# Tuning an antibody against an SCP2 domain-containing protein

An arginine on a strand, with a glutamate just two places along, was the landmark of this site on an SCP2 domain-containing protein from Verrucomicrobiota. Around it lay a patchwork of acidic and basic side chains, which an antibody Fv met with both of its chains.

Target sequence: MNALETLIAEAATRRLGGAGRVTALTLGTEDVDVTVELDGQPAPVSFRAEGLRWSVQGGDFRLTFAAARCSLPWLHALLQAWAEKTGRTVTFPDELRFLPLKLRLRRAD

Starting design: VH: QVQLVQSGAEVKKPGSSVKVSCKASGYTFTDYPINWVRQAPGQGLEWMGRVLPSKGITDYAEKFKKRVTITADKSTSTAYMELSSLRSEDTAVYYCARRDYSPSMKEYWGQGTLVTVSS VL: EIVLTQSPDFQSVTPKEKVTITCSANSAVLDMYWYQQKPDQSPKLWVHGVDELASGVPSRFSGSGSGTDFTLTINSLEAEDAATYYCHHNQGGKWTFGGGTKVEIK

A model of the two together, with the target as the first chain:
Amino acid sequence: MNALETLIAEAATRRLGGAGRVTALTLGTEDVDVTVELDGQPAPVSFRAEGLRWSVQGGDFRLTFAAARCSLPWLHALLQAWAEKTGRTVTFPDELRFLPLKLRLRRAD
Amino acid sequence: QVQLVQSGAEVKKPGSSVKVSCKASGYTFTDYPINWVRQAPGQGLEWMGRVLPSKGITDYAEKFKKRVTITADKSTSTAYMELSSLRSEDTAVYYCARRDYSPSMKEYWGQGTLVTVSS
Amino acid sequence: EIVLTQSPDFQSVTPKEKVTITCSANSAVLDMYWYQQKPDQSPKLWVHGVDELASGVPSRFSGSGSGTDFTLTINSLEAEDAATYYCHHNQGGKWTFGGGTKVEIK
């Protein structure tokens, strides 16, 4: 993992609140692959998001994706329902901490 | 109609360099990564690297990292792949490609550029 | 790094018979793409998302698999299906390809 990937993996691990640990993360220009060791799971759980784009709208940092997948079938099904409900969009208040992502990821038109 | 049109075939001597162009049309060039893939005669496909034209950000396959330079010229909507220190095993067809992660998933390939390296 | 191994390298198959092409990854992956390539042509996206046929691909094709083992199947081979097929994986923007499987009509 490079420095940016390591920072993202560490931040994601903290958000798991002790339930697991991000052990691998690979960030491309429009995709990300993540491997997580979750408490109670006998094998690592993998996630992938494709077609990642960012934008800033009304002071919000927005990430959109075309598709997302998970290696654990029940969690994959929940991920699909969540993606449909949210319109494949994750929104945050725009902050300077997102600048490395803005420099790495494809911008939305 | 998205289109990727590549420069013509080239014959090169060992130790020289080649620069293949890939001119894009029919879409916003700066918003989509361009990938480069080569195929030696009778062989399989081999990814060389990629550029995101809006930022000039590149990623290279480890095999080519020391010899390949991939660039983009936003004013002409053209991506370039330059391979240096050519060897006979670099004889191949070189392709540029763009992937569109839409619900229908679309992919566009250039016609290919034959580079022949011979003494 | 992901390495993809295709099998077999070559098949000669009687028309209307089933063709099975396998692709094995050296570690578990979430997704697999398949390409069709005919002589002197660029590769064409054939399957994405493991089992989603690209636009214009005949329904006699199907993709399947999970973990490390993936399959492209032609349930009744037609003459126009003679081509080389490649599996492909994209991990964080790094593309890898299998070695290819050439399918010919017997």

Every structure and outcome here was predicted by computer, and none has been tested at the bench. Antibody residues carry the prefix H: for the heavy chain or L: for the light chain, while target residues have no prefix. Numbering runs sequentially along each chain.

## 1. H:Y101I

Isoleucine replaced the CDR-H3 tyrosine that lay across E30, E50 and G51. The variant was predicted to bind far worse than the starting design. Isoleucine reached the same residues, but the backbone hydrogen bond between L:G92 and G28 disappeared. A short, branched side chain probably could not seat the antibody as the ring had.

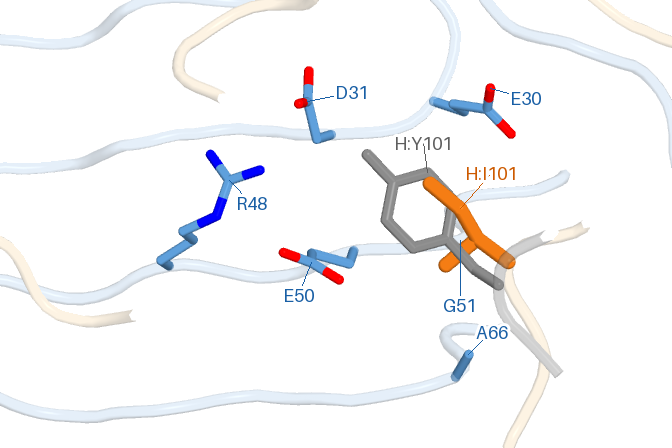
H:Y101I near E30, E50 and G51, with the old side chain gray, the new one orange and target residues blue. These views use one predicted model apiece and draw its polar contacts as dashes; a bond that most other predictions lack is treated as absent in the text.

## 2. H:Y101L

Leucine took the tyrosine's place against E30, E50 and G51, and the modelled interaction got weaker. Contact with E50 was lost, as was the salt bridge between H:D59 and R104. Leucine cost less than isoleucine, perhaps because it branches farther from the backbone.

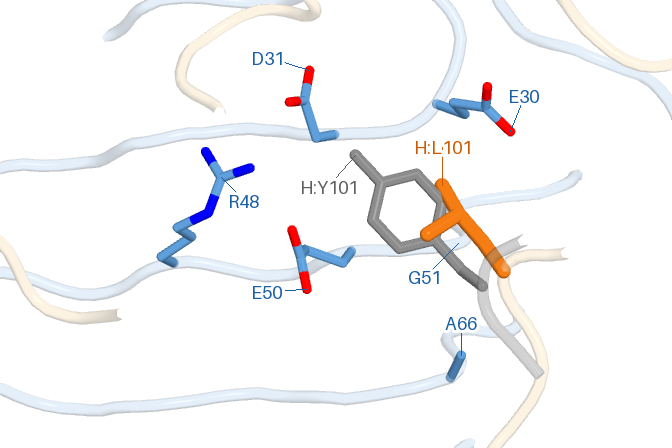
H:Y101L with E30, R48, E50 and G51.

## 3. H:Y101R

Arginine brought a positive charge to where the tyrosine had touched E30, E50 and G51. This variant was expected to be a much weaker binder, and it could not be placed reliably on the target. Complementary charge apparently did not make up for the ring.

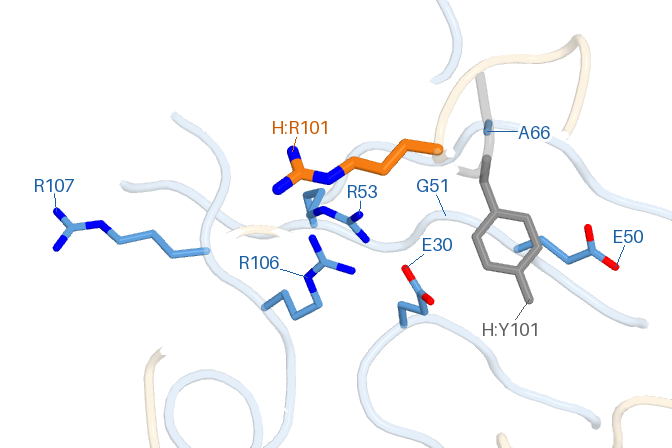
H:Y101R with E30, E50, G51 and R53.

## 4. L:L30W

Tryptophan replaced the CDR-L1 leucine nestled among S46, F47, R48, R69, C70 and S71. The modelled interaction got much weaker, leaving no trustworthy bound arrangement to inspect. The likeliest explanation was that the indole was too large for this niche.

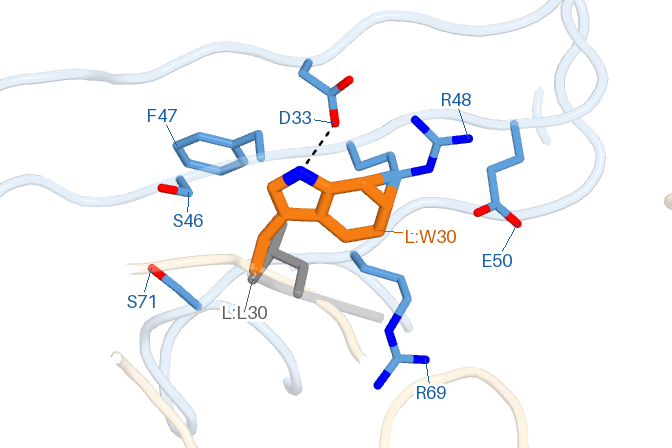
L:L30W with S46, F47, R48, R69 and S71.

## 5. L:L30I

The same leucine, which also bonded to R69 through its backbone, became isoleucine. Predicted binding was about the same, and the substitution was not kept. Isoleucine touched all the same neighbours, though without the backbone hydrogen bond. Side-chain volume seemed to matter more here than branching.

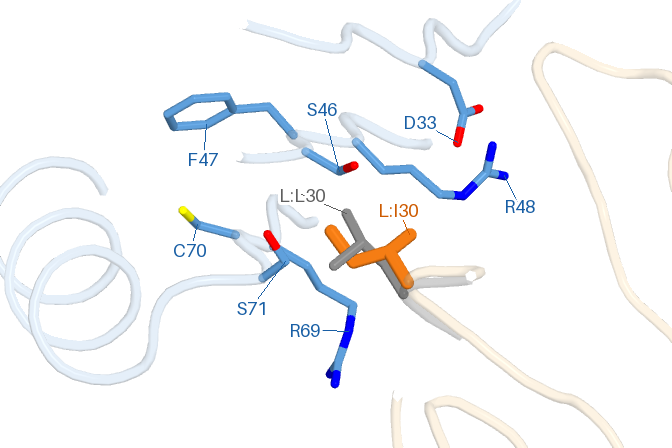
L:L30I with S46, F47, R48, R69, C70 and S71.

## 6. L:G49D

Aspartate replaced a CDR-L2 glycine that only grazed R69. The modelled interaction was essentially unchanged, so glycine stayed. The aspartate did lean on R69 and form a salt bridge, but the cost of stripping water from both charges may have cancelled the gain.

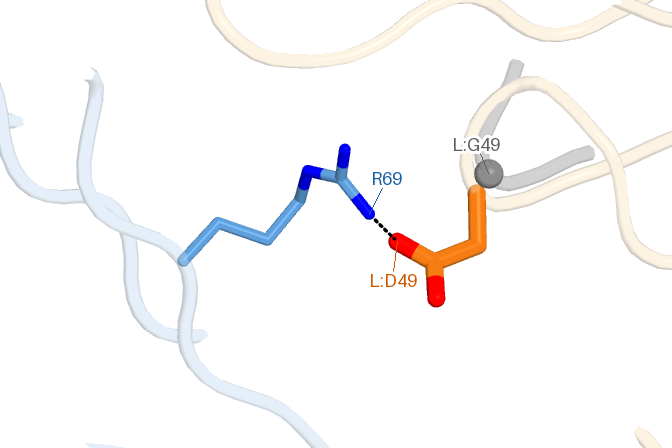
L:G49D with R69.

## 7. H:I57P

In CDR-H2, the isoleucine resting against R104 became proline. The variant was predicted to bind about as well as the starting design and was set aside. Proline made no lasting contact with the target, which suggested that the isoleucine's contact had contributed little.

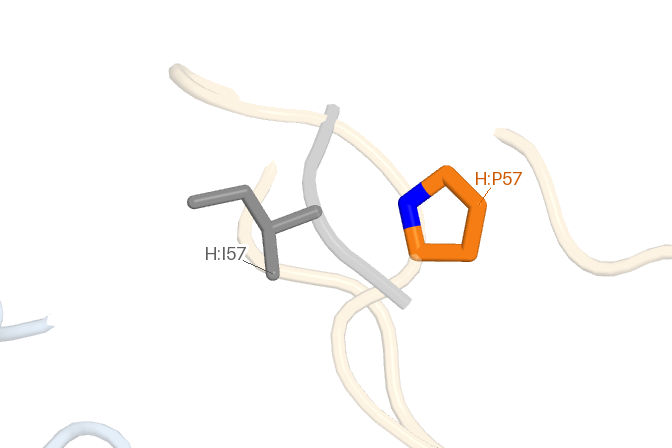
H:I57P, with the old binder laid onto the new pose and no target residue near enough to draw.

## 8. H:D59N

The CDR-H2 aspartate that formed a salt bridge with R104 became asparagine, similar in shape but neutral. The result was expected to be a weaker binder. Asparagine found no steady partner, and H:I57 also left R104, touching T29 instead. The negative charge probably held that arginine against the heavy chain.

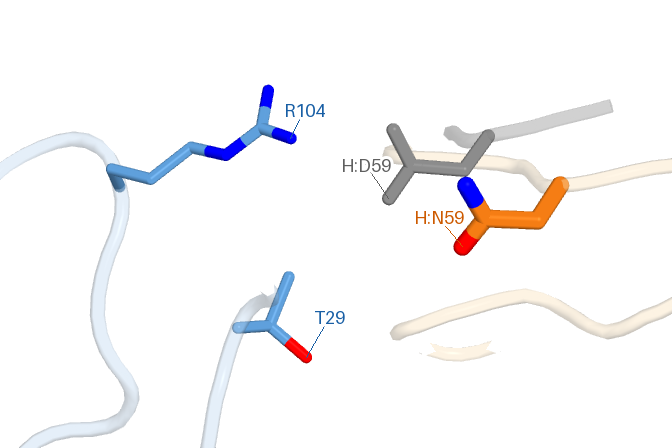
H:D59N with T29 and R104.

## 9. H:Y101K

Lysine replaced the tyrosine lying over E30, E50 and G51. The variant was predicted to bind far worse, and its position on the target was uncertain. As with arginine, a flexible cation seemed a poor substitute for a flat ring, even beside glutamates.

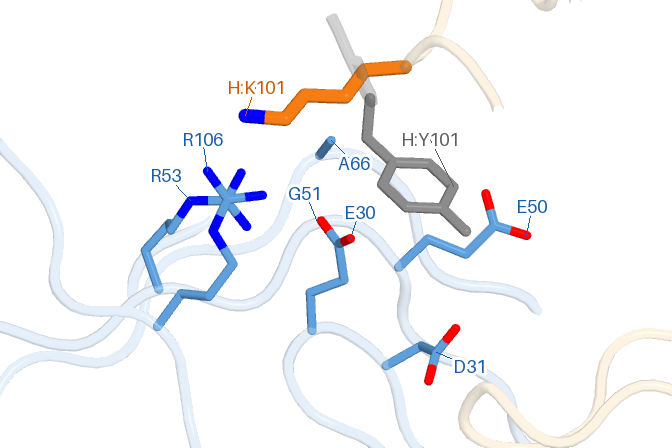
H:Y101K with E30, D31, E50 and G51.

## 10. H:Y101F

Phenylalanine removed only the hydroxyl from the side chain covering E30, E50 and G51. The modelled interaction got weaker. The ring kept those contacts, although L:D31 no longer rested on R69. The hydroxyl may have suited these polar surroundings, but no hydrogen bond from it to the target had been seen, so the contacts did not fully explain the loss.

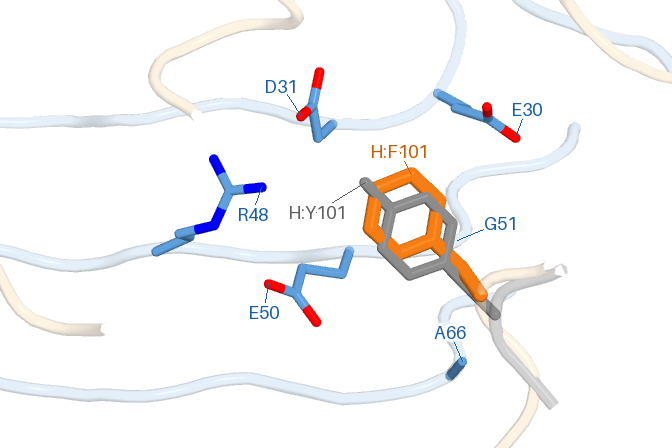
H:Y101F with E30, R48, E50 and G51.

## 11. H:Y101M

Methionine offered E30, E50 and G51 an unbranched, neutral chain in place of the tyrosine. This variant was expected to be a much weaker binder, and no dependable complex emerged. Its resemblance to the arginine and lysine variants hinted that flexibility was a liability here regardless of charge.

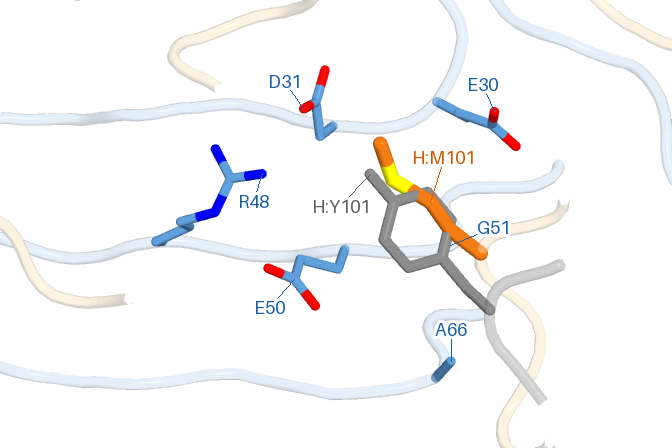
H:Y101M with E30, E50, G51 and A66.

## 12. L:Q91P

Proline replaced the CDR-L3 glutamine that lay against D33. The variant was predicted to bind better and became the working design. Proline itself only brushed D33 and R48, but neighbouring L:N90 gained a hydrogen bond to R48, while L:G92 lost its backbone bond to G28. Because proline restricts the backbone, it may have held the loop in a shape that presented L:N90 to the arginine.

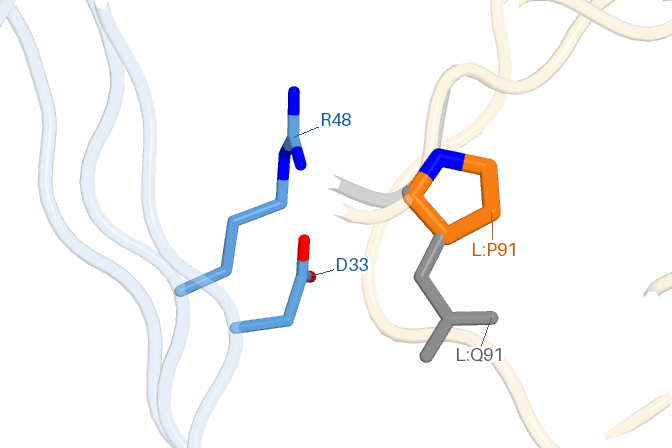
L:Q91P with D33 and R48.

## 13. L:G93F

Farther along CDR-L3, phenylalanine replaced a glycine whose backbone hydrogen-bonded to D31. Relative to the new working design, the modelled interaction got much weaker. No convincing placement was found, and the loop probably either lacked room for a ring or needed backbone angles that glycine adopts most easily.

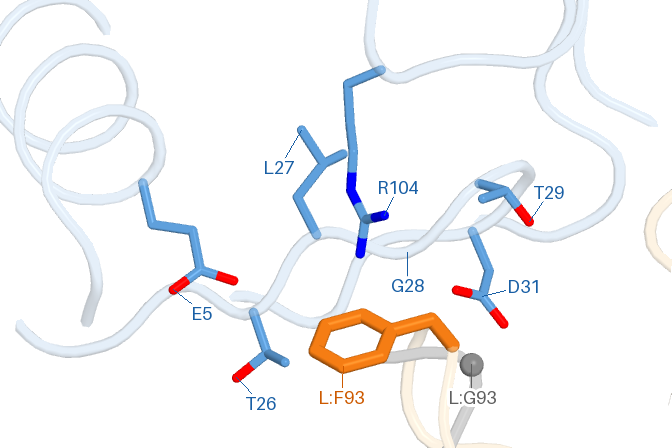
L:G93F laid onto the earlier design's pose, with L27, G28, T29 and D31.

## 14. L:D31T

Threonine replaced a CDR-L1 aspartate that, in the working design, formed a salt bridge with R69 but also sat near the negative charge of E50. The variant was expected to be a stronger binder and was carried forward. Threonine hydrogen-bonded to R48 and E50 and lay against R48, which L:H89 now touched too. Relief of the repulsion, together with a closer fit around R48, plausibly outweighed the lost salt bridge.

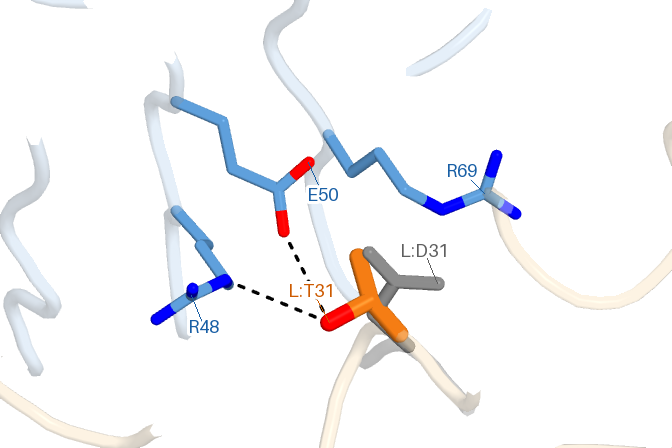
L:D31T with R48, E50 and R69.

## 15. H:K55S

Serine replaced the CDR-H2 lysine that hydrogen-bonded to the backbone of K102. The modelled interaction got stronger, and the substitution joined L:D31T + L:Q91P in the working design. Serine sat against L103 and bonded to its backbone. Among other shifts, H:P33 reached R106 and H:R50 bonded to T29, while L:T31 gave up its bond to E50. A small, neutral side chain probably let the loop settle more comfortably against this basic stretch.

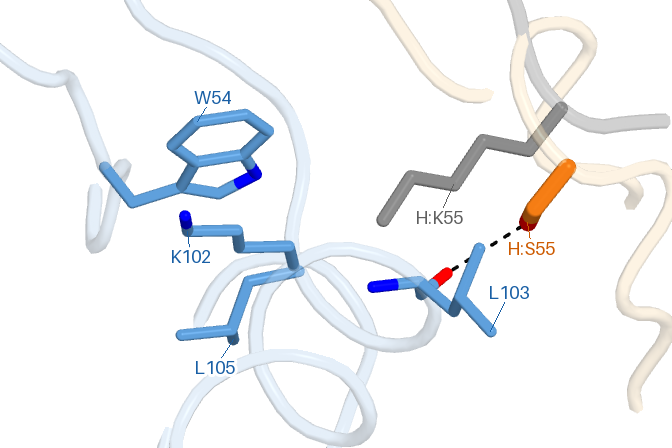
H:K55S with W54, K102, L103 and L105.

## 16. L:G92H

Histidine replaced the CDR-L3 glycine whose backbone bonded to D33. The variant was predicted to bind worse than the working design. Histidine touched T26, G28, D31 and D33, with hydrogen bonds to the aspartates, yet H:R50 lost its bond to T29 and H:L52 came away from that residue. Making room for the ring may have shifted the antibody at the heavy chain's expense.

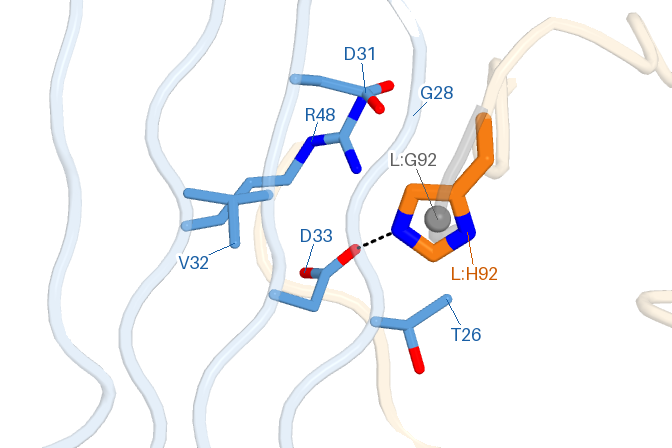
L:G92H with T26, G28, D31 and D33.

## 17. L:G93P

The adjacent glycine, bonded through its backbone to D31, became proline. This variant was expected to be a far weaker binder. Proline only skimmed L27 and G28, the bond to D31 vanished, and so did that between L:G92 and D33. New contacts elsewhere, including a salt bridge from H:D100 to R53, did not compensate. Proline has no amide hydrogen to donate, and since phenylalanine had also fared badly, glycine's small size probably mattered too.

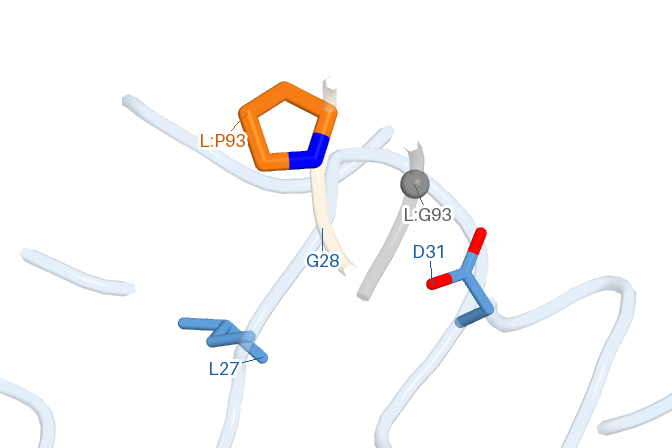
L:G93P with L27, G28 and D31.

## 18. H:D31Y

Tyrosine replaced a CDR-H1 aspartate that bonded to R106 through its backbone, formed a salt bridge with R107 and sat near the like charge of D109. Predicted binding hardly changed, and aspartate was retained. Tyrosine kept the backbone bond and lay against R107 and D109. Added surface contact and reduced repulsion may have roughly balanced the lost salt bridge.

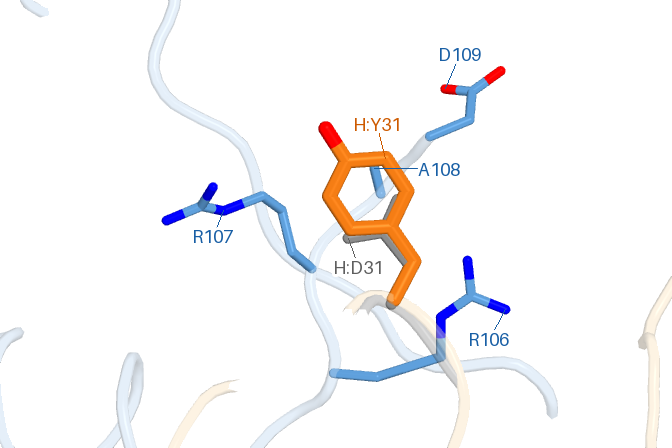
H:D31Y with R106, R107, A108 and D109.

## The resulting antibody

The best design carried H:K55S + L:D31T + L:Q91P. It was predicted to bind far better than the starting design, and its interface was modelled with confidence.

Final design: VH: QVQLVQSGAEVKKPGSSVKVSCKASGYTFTDYPINWVRQAPGQGLEWMGRVLPSSGITDYAEKFKKRVTITADKSTSTAYMELSSLRSEDTAVYYCARRDYSPSMKEYWGQGTLVTVSS VL: EIVLTQSPDFQSVTPKEKVTITCSANSAVLTMYWYQQKPDQSPKLWVHGVDELASGVPSRFSGSGSGTDFTLTINSLEAEDAATYYCHHNPGGKWTFGGGTKVEIK

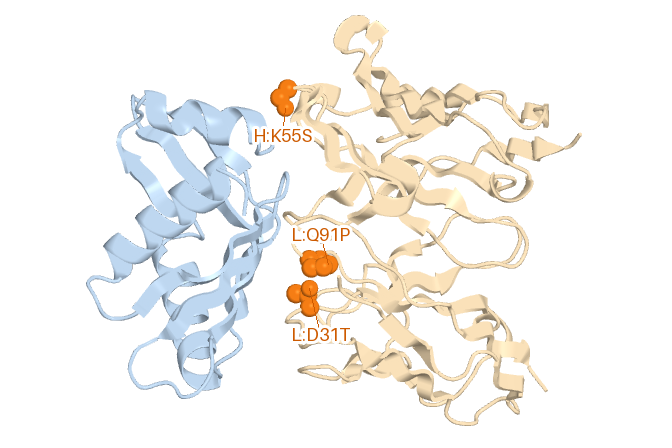
The whole final complex, with the target pale blue, the binder pale orange and the side chains changed from the start as orange spheres.

## What this target wants from a binder

In the heavy chain, the predictions favored tyrosine at H:101, lying across E30, E50 and G51. Every replacement tried was predicted to bind worse, even phenylalanine. Along the basic stretch near the target's C terminus, they favored an acid at H:59 to pair with R104, and a small, neutral hydrogen-bonding residue at H:55. H:57 and H:31 each tolerated the substitution tried.

In the light chain, the favored arrangement surrounded R48 with a medium-sized aliphatic residue at L:30, a neutral hydroxyl at L:31 and hydrogen bonds from L:N90, apparently helped by proline at L:91. Glycines were preferred at L:92 and L:93, where the backbone met D33 and D31.

The predictions argued against adding bulk at L:30, L:92 or L:93, putting proline at L:93, neutralizing H:D59, or trading the H:Y101 ring for a positive charge. Salt bridges were best judged by their surroundings: the one to R104 appeared worth keeping, whereas at R69 adding one brought no clear gain, and an acid that also sat near E50 was better replaced.